Designing a minibinder against a RecO domain protein

The target was the DNA replication/recombination mediator RecO N-terminal domain-containing protein from the Patescibacteria group.

Target sequence: MRHKYETRGIVLSRSSIGEANSYVTLITPELGLVCARVQGVRRSGAKLAAALATLAESSLVLVRGKESWRVAGAVLEENWFAHMKTCSRMRASRVSSLLVRLVAGEIYDPILFLIMTSFFKALTELPEEIHDAAEVLVVIRMLTVLGLDTGDIPGESCLFIPSVLAEITKNRAQYIARINCGITSSGL

Starting binder sequence: MKVKLKQEKLPDGKSLFYAEINGKKAEVRSKNGFIKHLKPLDELTLDEKIQIEYAVYKFLRKEKQQ

A model of the two together, with the target as the first chain:
């Protein structure tokens, strides 16, 4: 019997493997990082494709089969990509790629989902001058949630407040060194 | 900016949170300690939605640790 799961998710990347099918890598609060097959041959494929575009946040129906996850349904909630300028999209892509590499499909603290949505919001609403600090901060927060960094982080876990971002900028080299250490500890 | 929360526990591990930020209201539903849906009752900015979700997350985490 196939289990059906309703969850929130954000598409962090898409890929095609083989000829007929796309796969999406999803961050979810309950199920962790999920790689799911997308059936792209149905009549409603255009709506499904929009809800599963890169950096789309959607309400998902996922089915766990014998060997893999499958997307059975998706309703778009927020298109983060559409709200970003090109430079912001590149930052979001880098951070998303790092997260996928750091996580091995394990369940993690659901705060990580909110940290990622808060980072995407920061990239859409804050001045571009401080997006570098936001990127540094989100990476440090990811590493802490994953147990790869134990140092102090200013501010609340999910908030990208300008005064906190100013602190990151002032001490950028120290935070970069911590990031490099945390990534080394992960075995990447 | 402070989020006010009131929890109503429901059967089957579900909860309904009545949330308020800046005089604006929302309902947040959870199941088994995970936020499932935020329903705005007033127009909320994205920042306000994030802060409500974060407040509910903290509440649920503290409840789980007890």
């Amino acid at each position: 019997m196939r289990h059906k799961y309703e969850t929130r998710g954000i598409v962090l990347s898409r890929s095609s493997i083989g000829e007929a099918n796309s796969y999406v890598t999803l961050i979810t609060p309950e199920l962790g990082l999920v790689c799911a097959r997308v059936q792209g041959v149905r009549r409603s494929g255009a709506k499904l494709a929009a809800a599963l575009a890169t950096l789309a946040e959607s309400s998902l129906v996922l089915v766990r089969g014998k060997e893999s996850w499958r997307v059975a349904g998706a309703v778009l909630e927020e298109n983060w990509f559409a709200h970003m300028k090109t430079c912001s999209r590149m930052r979001a892509s880098r951070v998303s790629s790092l997260l996928v590499r750091l996580v091995a499909g394990e369940i993690y603290d659901p705060i990580l989902f909110l940290i990622m949505t808060s980072f995407f919001k920061a990239l859409t609403e804050l001045p571009e001058e401080i997006h570098d600090a936001a990127e540094v901060l989100v990476v440090i927060r990811m590493l802490t949630v994953l147990g790869l960094d134990t140092g102090d982080i200013p501010g609340e876990s999910c908030l990208f407040i300008p005064s906190v971002l100013a602190e990151i900028t002032k001490n950028r080299a120290q935070y970069i060194a911590r990031i490099n250490c945390g990534i080394t500890s992960s075995g990447l | 900016m402070k989020v006010k929360l009131k929890q109503e526990k429901l059967p089957d591990g579900k909860s309904l949170f009545y949330a308020e930020i800046n005089g604006k209201k929302a309902e947040v539903r959870s199941k088994n300690g995970f936020i499932k849906h935020l329903k705005p009752l007033d127009e909320l900015t994205l920042d306000e939605k994030i802060q409500i979700e974060y407040a509910v997350y903290k509440f649920l985490r503290k409840e789980k640790q007890q």

All structures and outcomes were computed rather than measured, with each effect judged by comparing predicted interfaces.

Trial 1. Phenylalanine 34, on the binder's fourth strand, was changed to histidine. The variant came out far behind the starting design in the prediction. Phe34 had rested against target Pro29, Glu30 and Pro110, whereas with histidine the binder could not be placed reliably. A smaller, more polar ring probably suited this proline-lined patch less well. The starting design remained the parent, the best design so far.

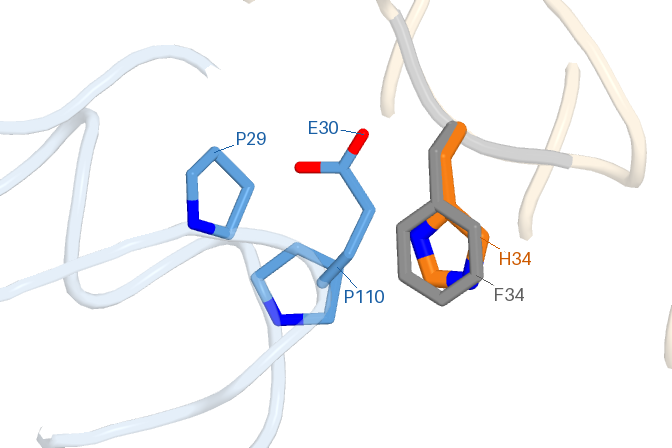
Phenylalanine 34 (gray) to histidine (orange), overlaid on the parent's pose, with target Pro29, Glu30 and Pro110 in blue. Here and below, any dashes link polar atoms that lie close in one sampled model; the description keeps to bonds found in a majority of the models.

Trial 2. Phenylalanine 59, on the binder's helix, was changed to glutamine. Predicted binding was improved, and this variant became the parent. Neither side chain made steady contact with the target, but the binder shifted. Its Asp47, Tyr54 and Tyr57 gained packing against target Leu159, Ser157 and Leu114, respectively. Meanwhile, binder Lys36 lost a hydrogen bond to the backbone of target Glu6, and Ile50 drew away from target Ser118 and Lys121. The benefit was presumably indirect.

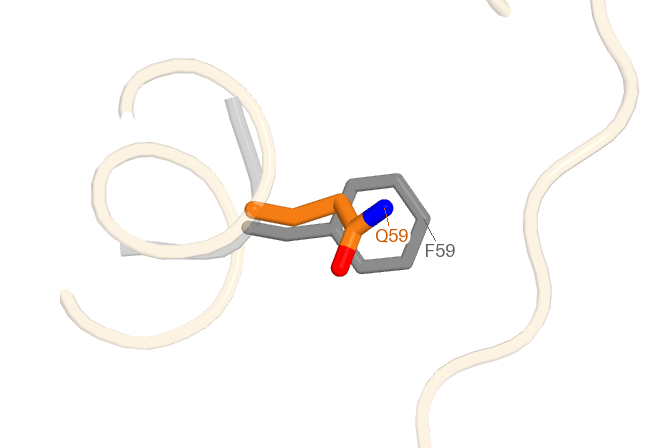
Phenylalanine 59 to glutamine, with the old binder overlaid on the new pose and no target residue near enough to draw.

Trial 3. Glutamate 53, on the binder's helix, was changed to tryptophan. The modelled interface deteriorated sharply. Glu53 had formed a salt bridge with target Arg8 while lying against Leu114, and the variant had no dependable pose. Tryptophan removed the negative charge and added bulk, either of which could have been responsible.

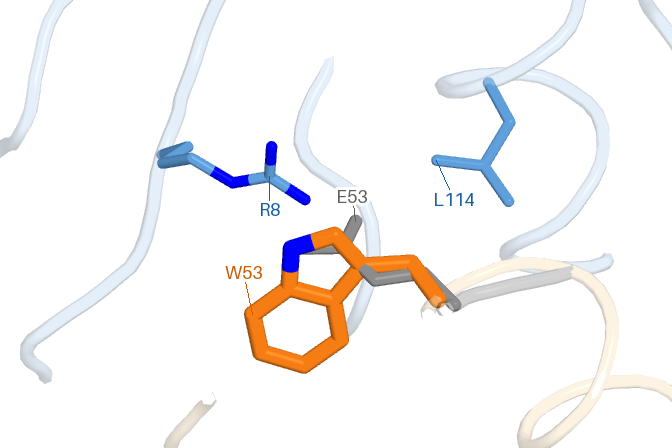
Glutamate 53 to tryptophan, overlaid on the parent's pose beside target Arg8 and Leu114.

Trial 4. Tyrosine 54, the next helix residue, was changed to lysine. By the model, this variant was far less likely to bind. Tyr54 had packed against target Ile111, Glu156, Ser157 and Cys158 and hydrogen-bonded to the Glu156 backbone. With lysine, the binder's placement became uncertain, suggesting that a flexible, charged chain could not replace the broad ring and its hydroxyl.

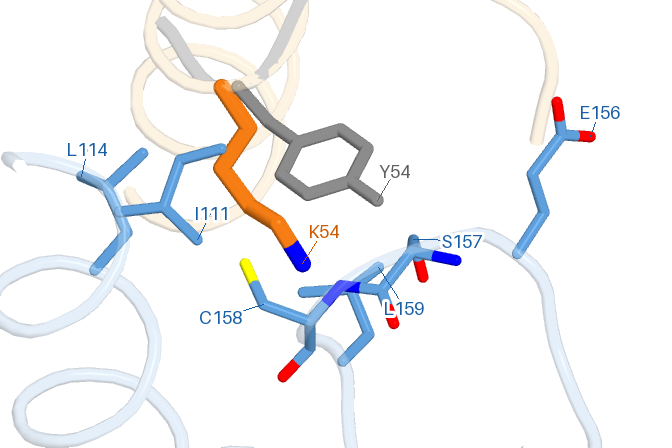
Tyrosine 54 to lysine, overlaid on the parent's pose among target Ile111, Leu114 and Glu156 through Leu159.

Trial 5. Isoleucine 50, also on the helix, was changed to leucine. Predicted binding was greatly reduced. Ile50 had touched target Leu159; Leu50 kept that contact and added Ser118 and Lys121, while binder Tyr54 lost its packing against target Glu156. Moving the side chain's branch point may have disturbed the neighbouring tyrosine, although the contacts did not readily explain so large a loss.

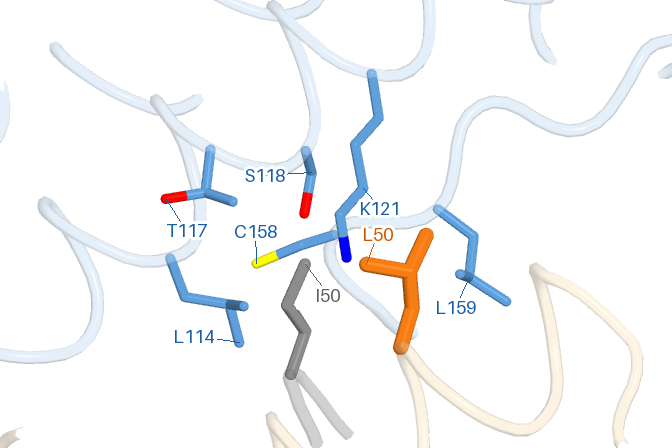
Isoleucine 50 to leucine, with target Leu114, Thr117, Ser118, Lys121, Cys158 and Leu159.

Trial 6. Binder glutamate 53 was changed to threonine. The design fell far behind the parent in the prediction. No reliable arrangement replaced the one in which Glu53 met target Arg8 and Leu114. Since a small residue fared as poorly as tryptophan, loss of the salt bridge was a likelier shared cause than crowding.

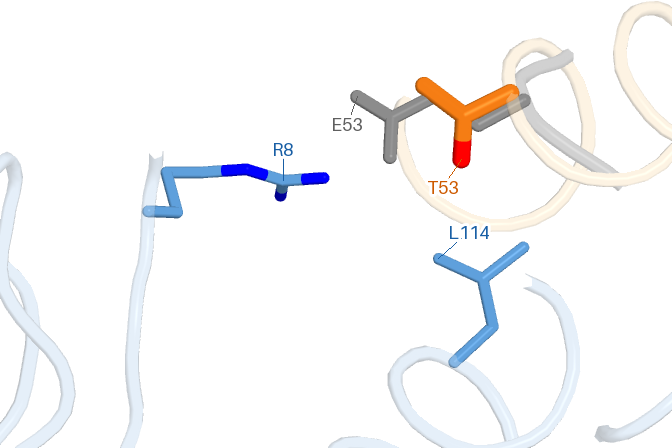
Glutamate 53 to threonine, overlaid on the parent's pose near target Arg8 and Leu114.

Trial 7. Aspartate 47, early in the binder's helix, was changed to glutamate. The modelled interface deteriorated severely. Asp47 had paired with target Lys121 in a salt bridge and touched Leu159, but the variant could not be positioned with confidence. The charge was preserved, so the extra methylene group may have carried the carboxylate beyond its favourable position.

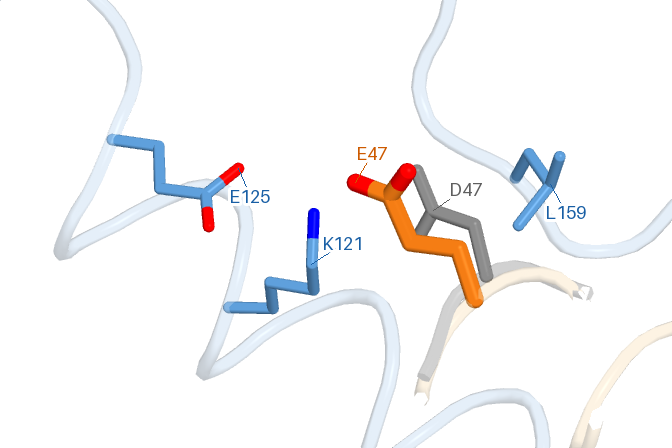
Aspartate 47 to glutamate, overlaid on the parent's pose with target Lys121, Glu125 and Leu159.

Trial 8. Three binder substitutions came together: phenylalanine 34 to isoleucine, aspartate 47 to glutamate and glutamate 53 to methionine. Predicted binding was greatly reduced. In the parent, Phe34 lay against target Tyr5, Glu30 and Leu31, and the two acids paired with target Lys121 and Arg8. The variant gave no trustworthy pose. Glu47 had already been damaging alone, but each substitution's share here could not be separated.

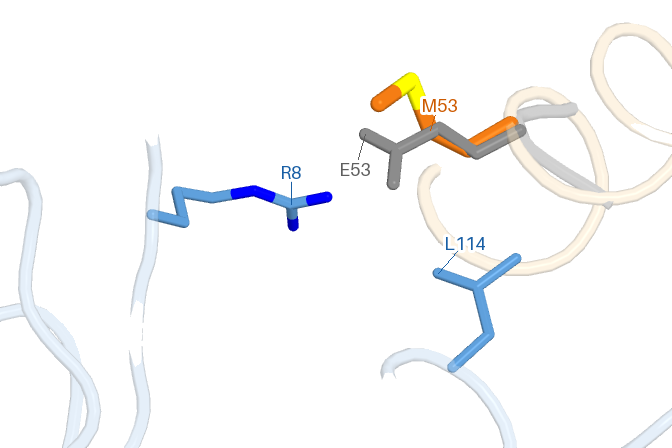
Glutamate 53 to methionine, overlaid on the parent's pose next to target Arg8 and Leu114.

Trial 9. Binder phenylalanine 34 was changed to arginine. The model made this design much less likely to bind. The ring's packing against target Tyr5, Glu30 and Leu31 gave way to an unresolved placement. Although arginine could in principle pair with Glu30, this result and the histidine trial suggested that nonpolar surface mattered more here.

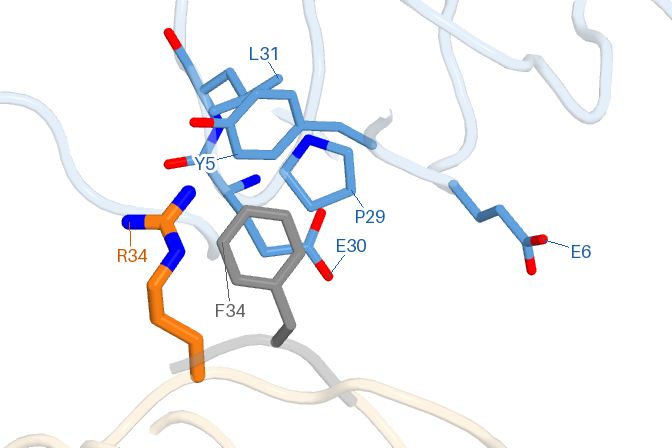
Phenylalanine 34 to arginine, overlaid on the parent's pose with target Tyr5, Glu6, Pro29, Glu30 and Leu31.

Trial 10. Across a binder loop and the fourth strand, the substitutions were glycine 33 to proline, phenylalanine 34 to leucine and isoleucine 35 to lysine. The variant came out far behind in the prediction. On either side of Phe34, Gly33 had grazed target Glu30 and the Ile35 backbone had hydrogen-bonded to it. Afterwards, no pose was convincing. Proline may have distorted the loop, or the ring may have been missed, but no cause was isolated.

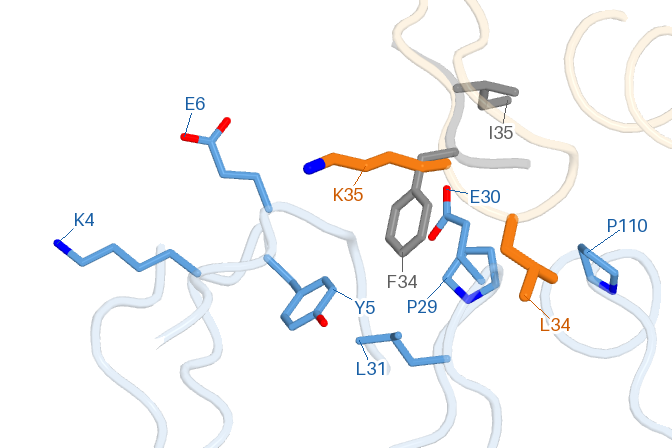
Phenylalanine 34 to leucine and isoleucine 35 to lysine, overlaid on the parent's pose near target residues including Tyr5, Glu30, Leu31 and Pro110.

Trial 11. Binder glutamate 53 was changed to tyrosine. Predicted binding dropped steeply. The parent's contacts with target Arg8 and Leu114 had no counterpart, because the variant's position was uncertain. Tyrosine can form hydrogen bonds but is uncharged, so the result again pointed to a need for the carboxylate.

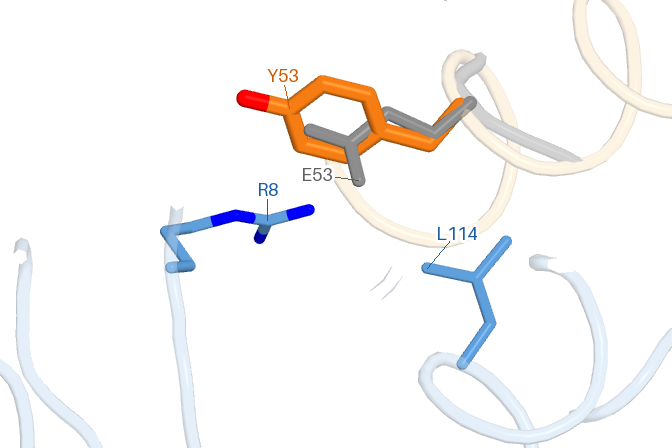
Glutamate 53 to tyrosine, overlaid on the parent's pose beside target Arg8 and Leu114.

Trial 12. Arginine 61, late in the binder's helix, was changed to lysine. The modelled interface deteriorated greatly. Lys61 kept the salt bridge to target Asp109 but lost arginine's packing against it. Binder Tyr57 traded packing on target Leu114 for a hydrogen bond to Asp109, and Ile50 gained contact with target Ser118. Arginine's flat guanidinium group apparently supplied something beyond charge.

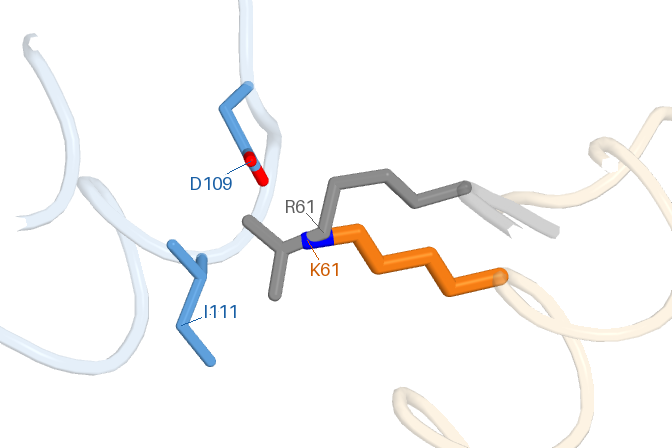
Arginine 61 to lysine, with target Asp109 and Ile111.

Trial 13. The helix received three substitutions: leucine 46 to glutamine, glutamate 53 to alanine and arginine 61 to lysine. By the model, binding became far less likely. Leu46 had rested on target Trp80 and Lys121, while the other two residues formed salt bridges with target Arg8 and Asp109. The variant lacked a reliable pose. Since positions 53 and 61 were already sensitive, little could be concluded about Gln46.

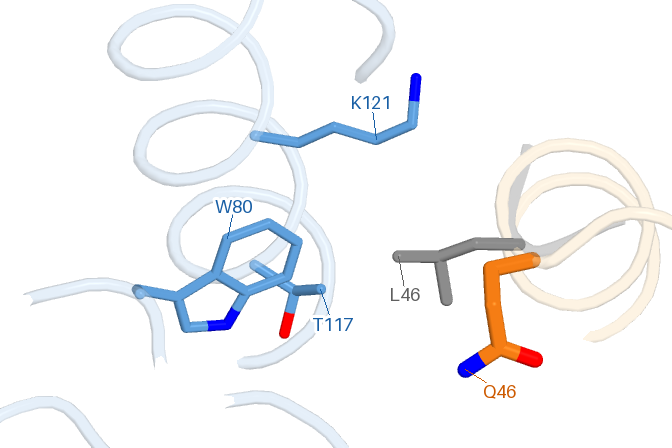
Leucine 46 to glutamine, overlaid on the parent's pose with target Trp80, Thr117 and Lys121.

Trial 14. Binder leucine 46 was changed to tyrosine. This design came out ahead in the prediction and became the parent. Tyr46 preserved leucine's packing against target Trp80 and Lys121 and added hydrogen bonds to target Glu57 and Thr117. The ring probably maintained the nonpolar contact while delivering a hydroxyl to polar partners that leucine could not use.

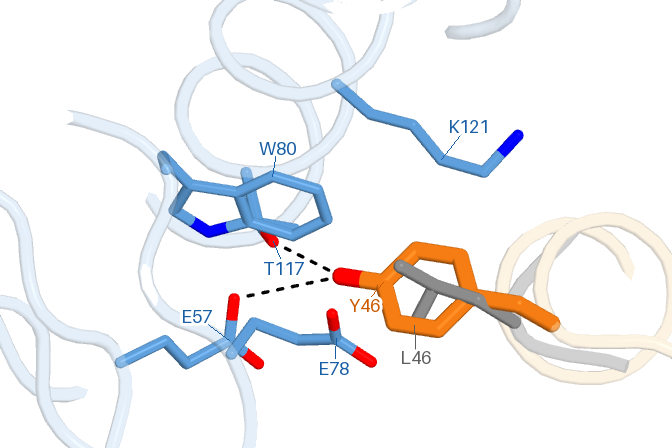
Leucine 46 to tyrosine, with target Glu57, Glu78, Trp80, Thr117 and Lys121.

Trial 15. The substitutions were arginine 29 to tyrosine on the binder's third strand, with isoleucine 50 to leucine and glutamine 51 to leucine on its helix. The modelled interface improved, and all three were carried forward. Position 29 made no steady contact before or after. Where Ile50 had only brushed the target, Leu50 packed against Leu114, Ser118 and Cys158. Leu51 kept glutamine's contact with target Leu159, plausibly as a better nonpolar match, and binder Tyr54 gained packing against target Leu114. Leu50 alone had been strongly unfavourable in trial 5, so its effect may have depended on its companions or on Tyr46. No single substitution could be credited.

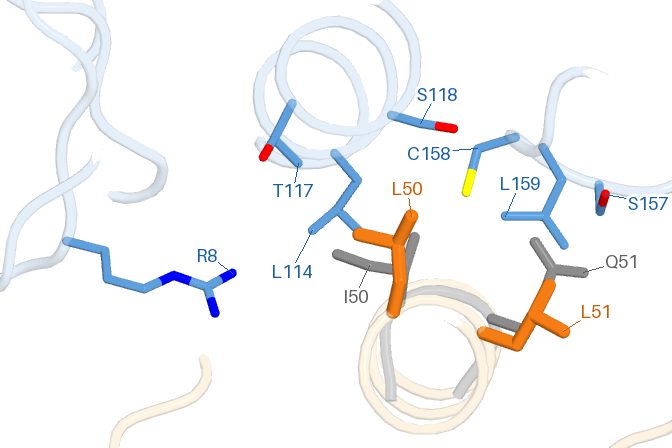
Isoleucine 50 to leucine and glutamine 51 to leucine, with target residues including Leu114, Ser118, Cys158 and Leu159.

Trial 16. Histidine 37, on the binder's fourth strand, was changed to serine. Predicted binding was essentially unchanged, and the parent was kept. Neither residue engaged the target consistently, which fitted the neutral result.

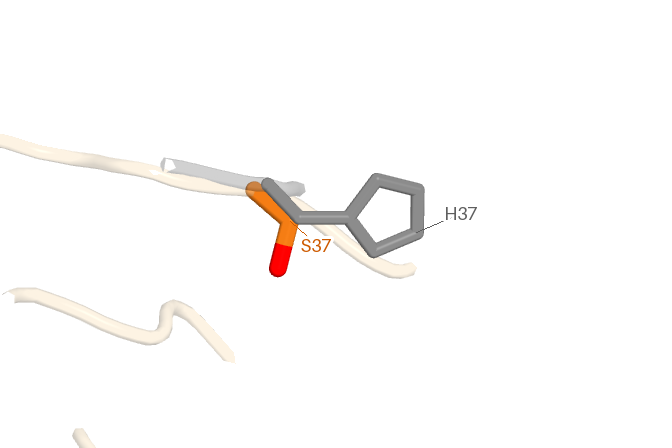
Histidine 37 to serine, with no target residue near enough to draw.

Trial 17. The substitutions were alanine 19 to valine on the binder's second strand, with alanine 55 to isoleucine and lysine 64 to arginine on its helix. Predicted binding was reduced, so none was retained. Positions 19 and 55 remained without steady target contact, while Arg64 gained a salt bridge to target Asp109. Binder Phe34 moved from target Pro110 to Tyr5 and Leu31, Leu50 exchanged target Leu114 for Thr117, and Lys36 lost its salt bridge to target Glu30. These rearrangements may have outweighed the new pairing, though their source was not isolated.

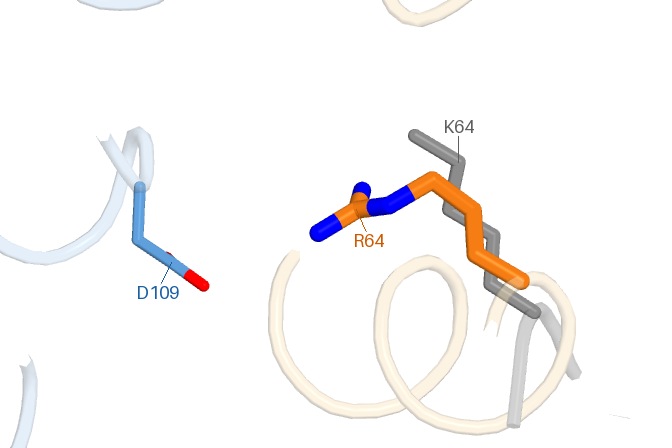
Lysine 64 to arginine, with target Asp109.

The best design overall came from trial 15 and was far ahead of the start in the prediction, with a confidently modelled interface. It carried arginine 29 to tyrosine, leucine 46 to tyrosine, isoleucine 50 to leucine, glutamine 51 to leucine and phenylalanine 59 to glutamine.

Final binder sequence: MKVKLKQEKLPDGKSLFYAEINGKKAEVYSKNGFIKHLKPLDELTYDEKLLIEYAVYKQLRKEKQQ

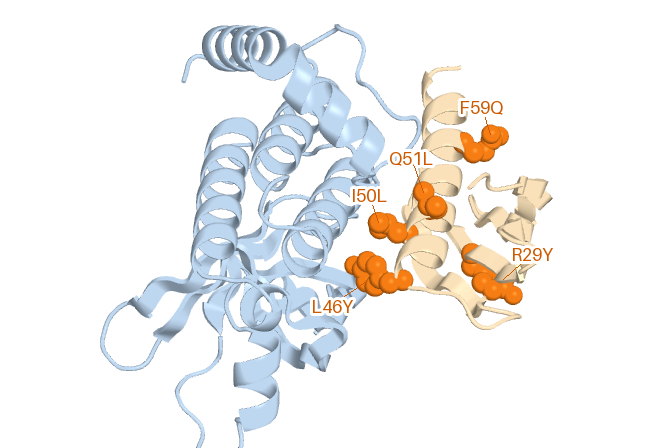
The final complex, with the target in pale blue, the binder in pale orange and side chains that differ from the start as orange spheres.

Against this target, the predictions favoured a binder helix with aromatic and nonpolar residues along one face. Tyrosine at 46 combined packing against target Trp80 with hydrogen bonds to Glu57 and Thr117. Binder Tyr54 covered target Ile111, Leu114, Ser157 and Cys158, while Tyr57, never varied, lay against target Pro110 and Ile111. Leucines at 50 and 51 met the target patch around Leu114 and Leu159, but were supported only as part of a combination. On the binder's fourth strand, phenylalanine was preferred at 34, with Lys36 pairing with target Glu30 nearby. Away from the interface, glutamine was favoured over phenylalanine at 59.

The predictions also favoured three salt bridges from the helix: binder Asp47 to target Lys121, Glu53 to target Arg8 and Arg61 to target Asp109. They argued against uncharged residues at 53, histidine or arginine at 34, and lysine at 54. Even glutamate at 47 and lysine at 61 were strongly disfavoured, suggesting that this surface called for a particular side-chain length and shape as well as a matching charge.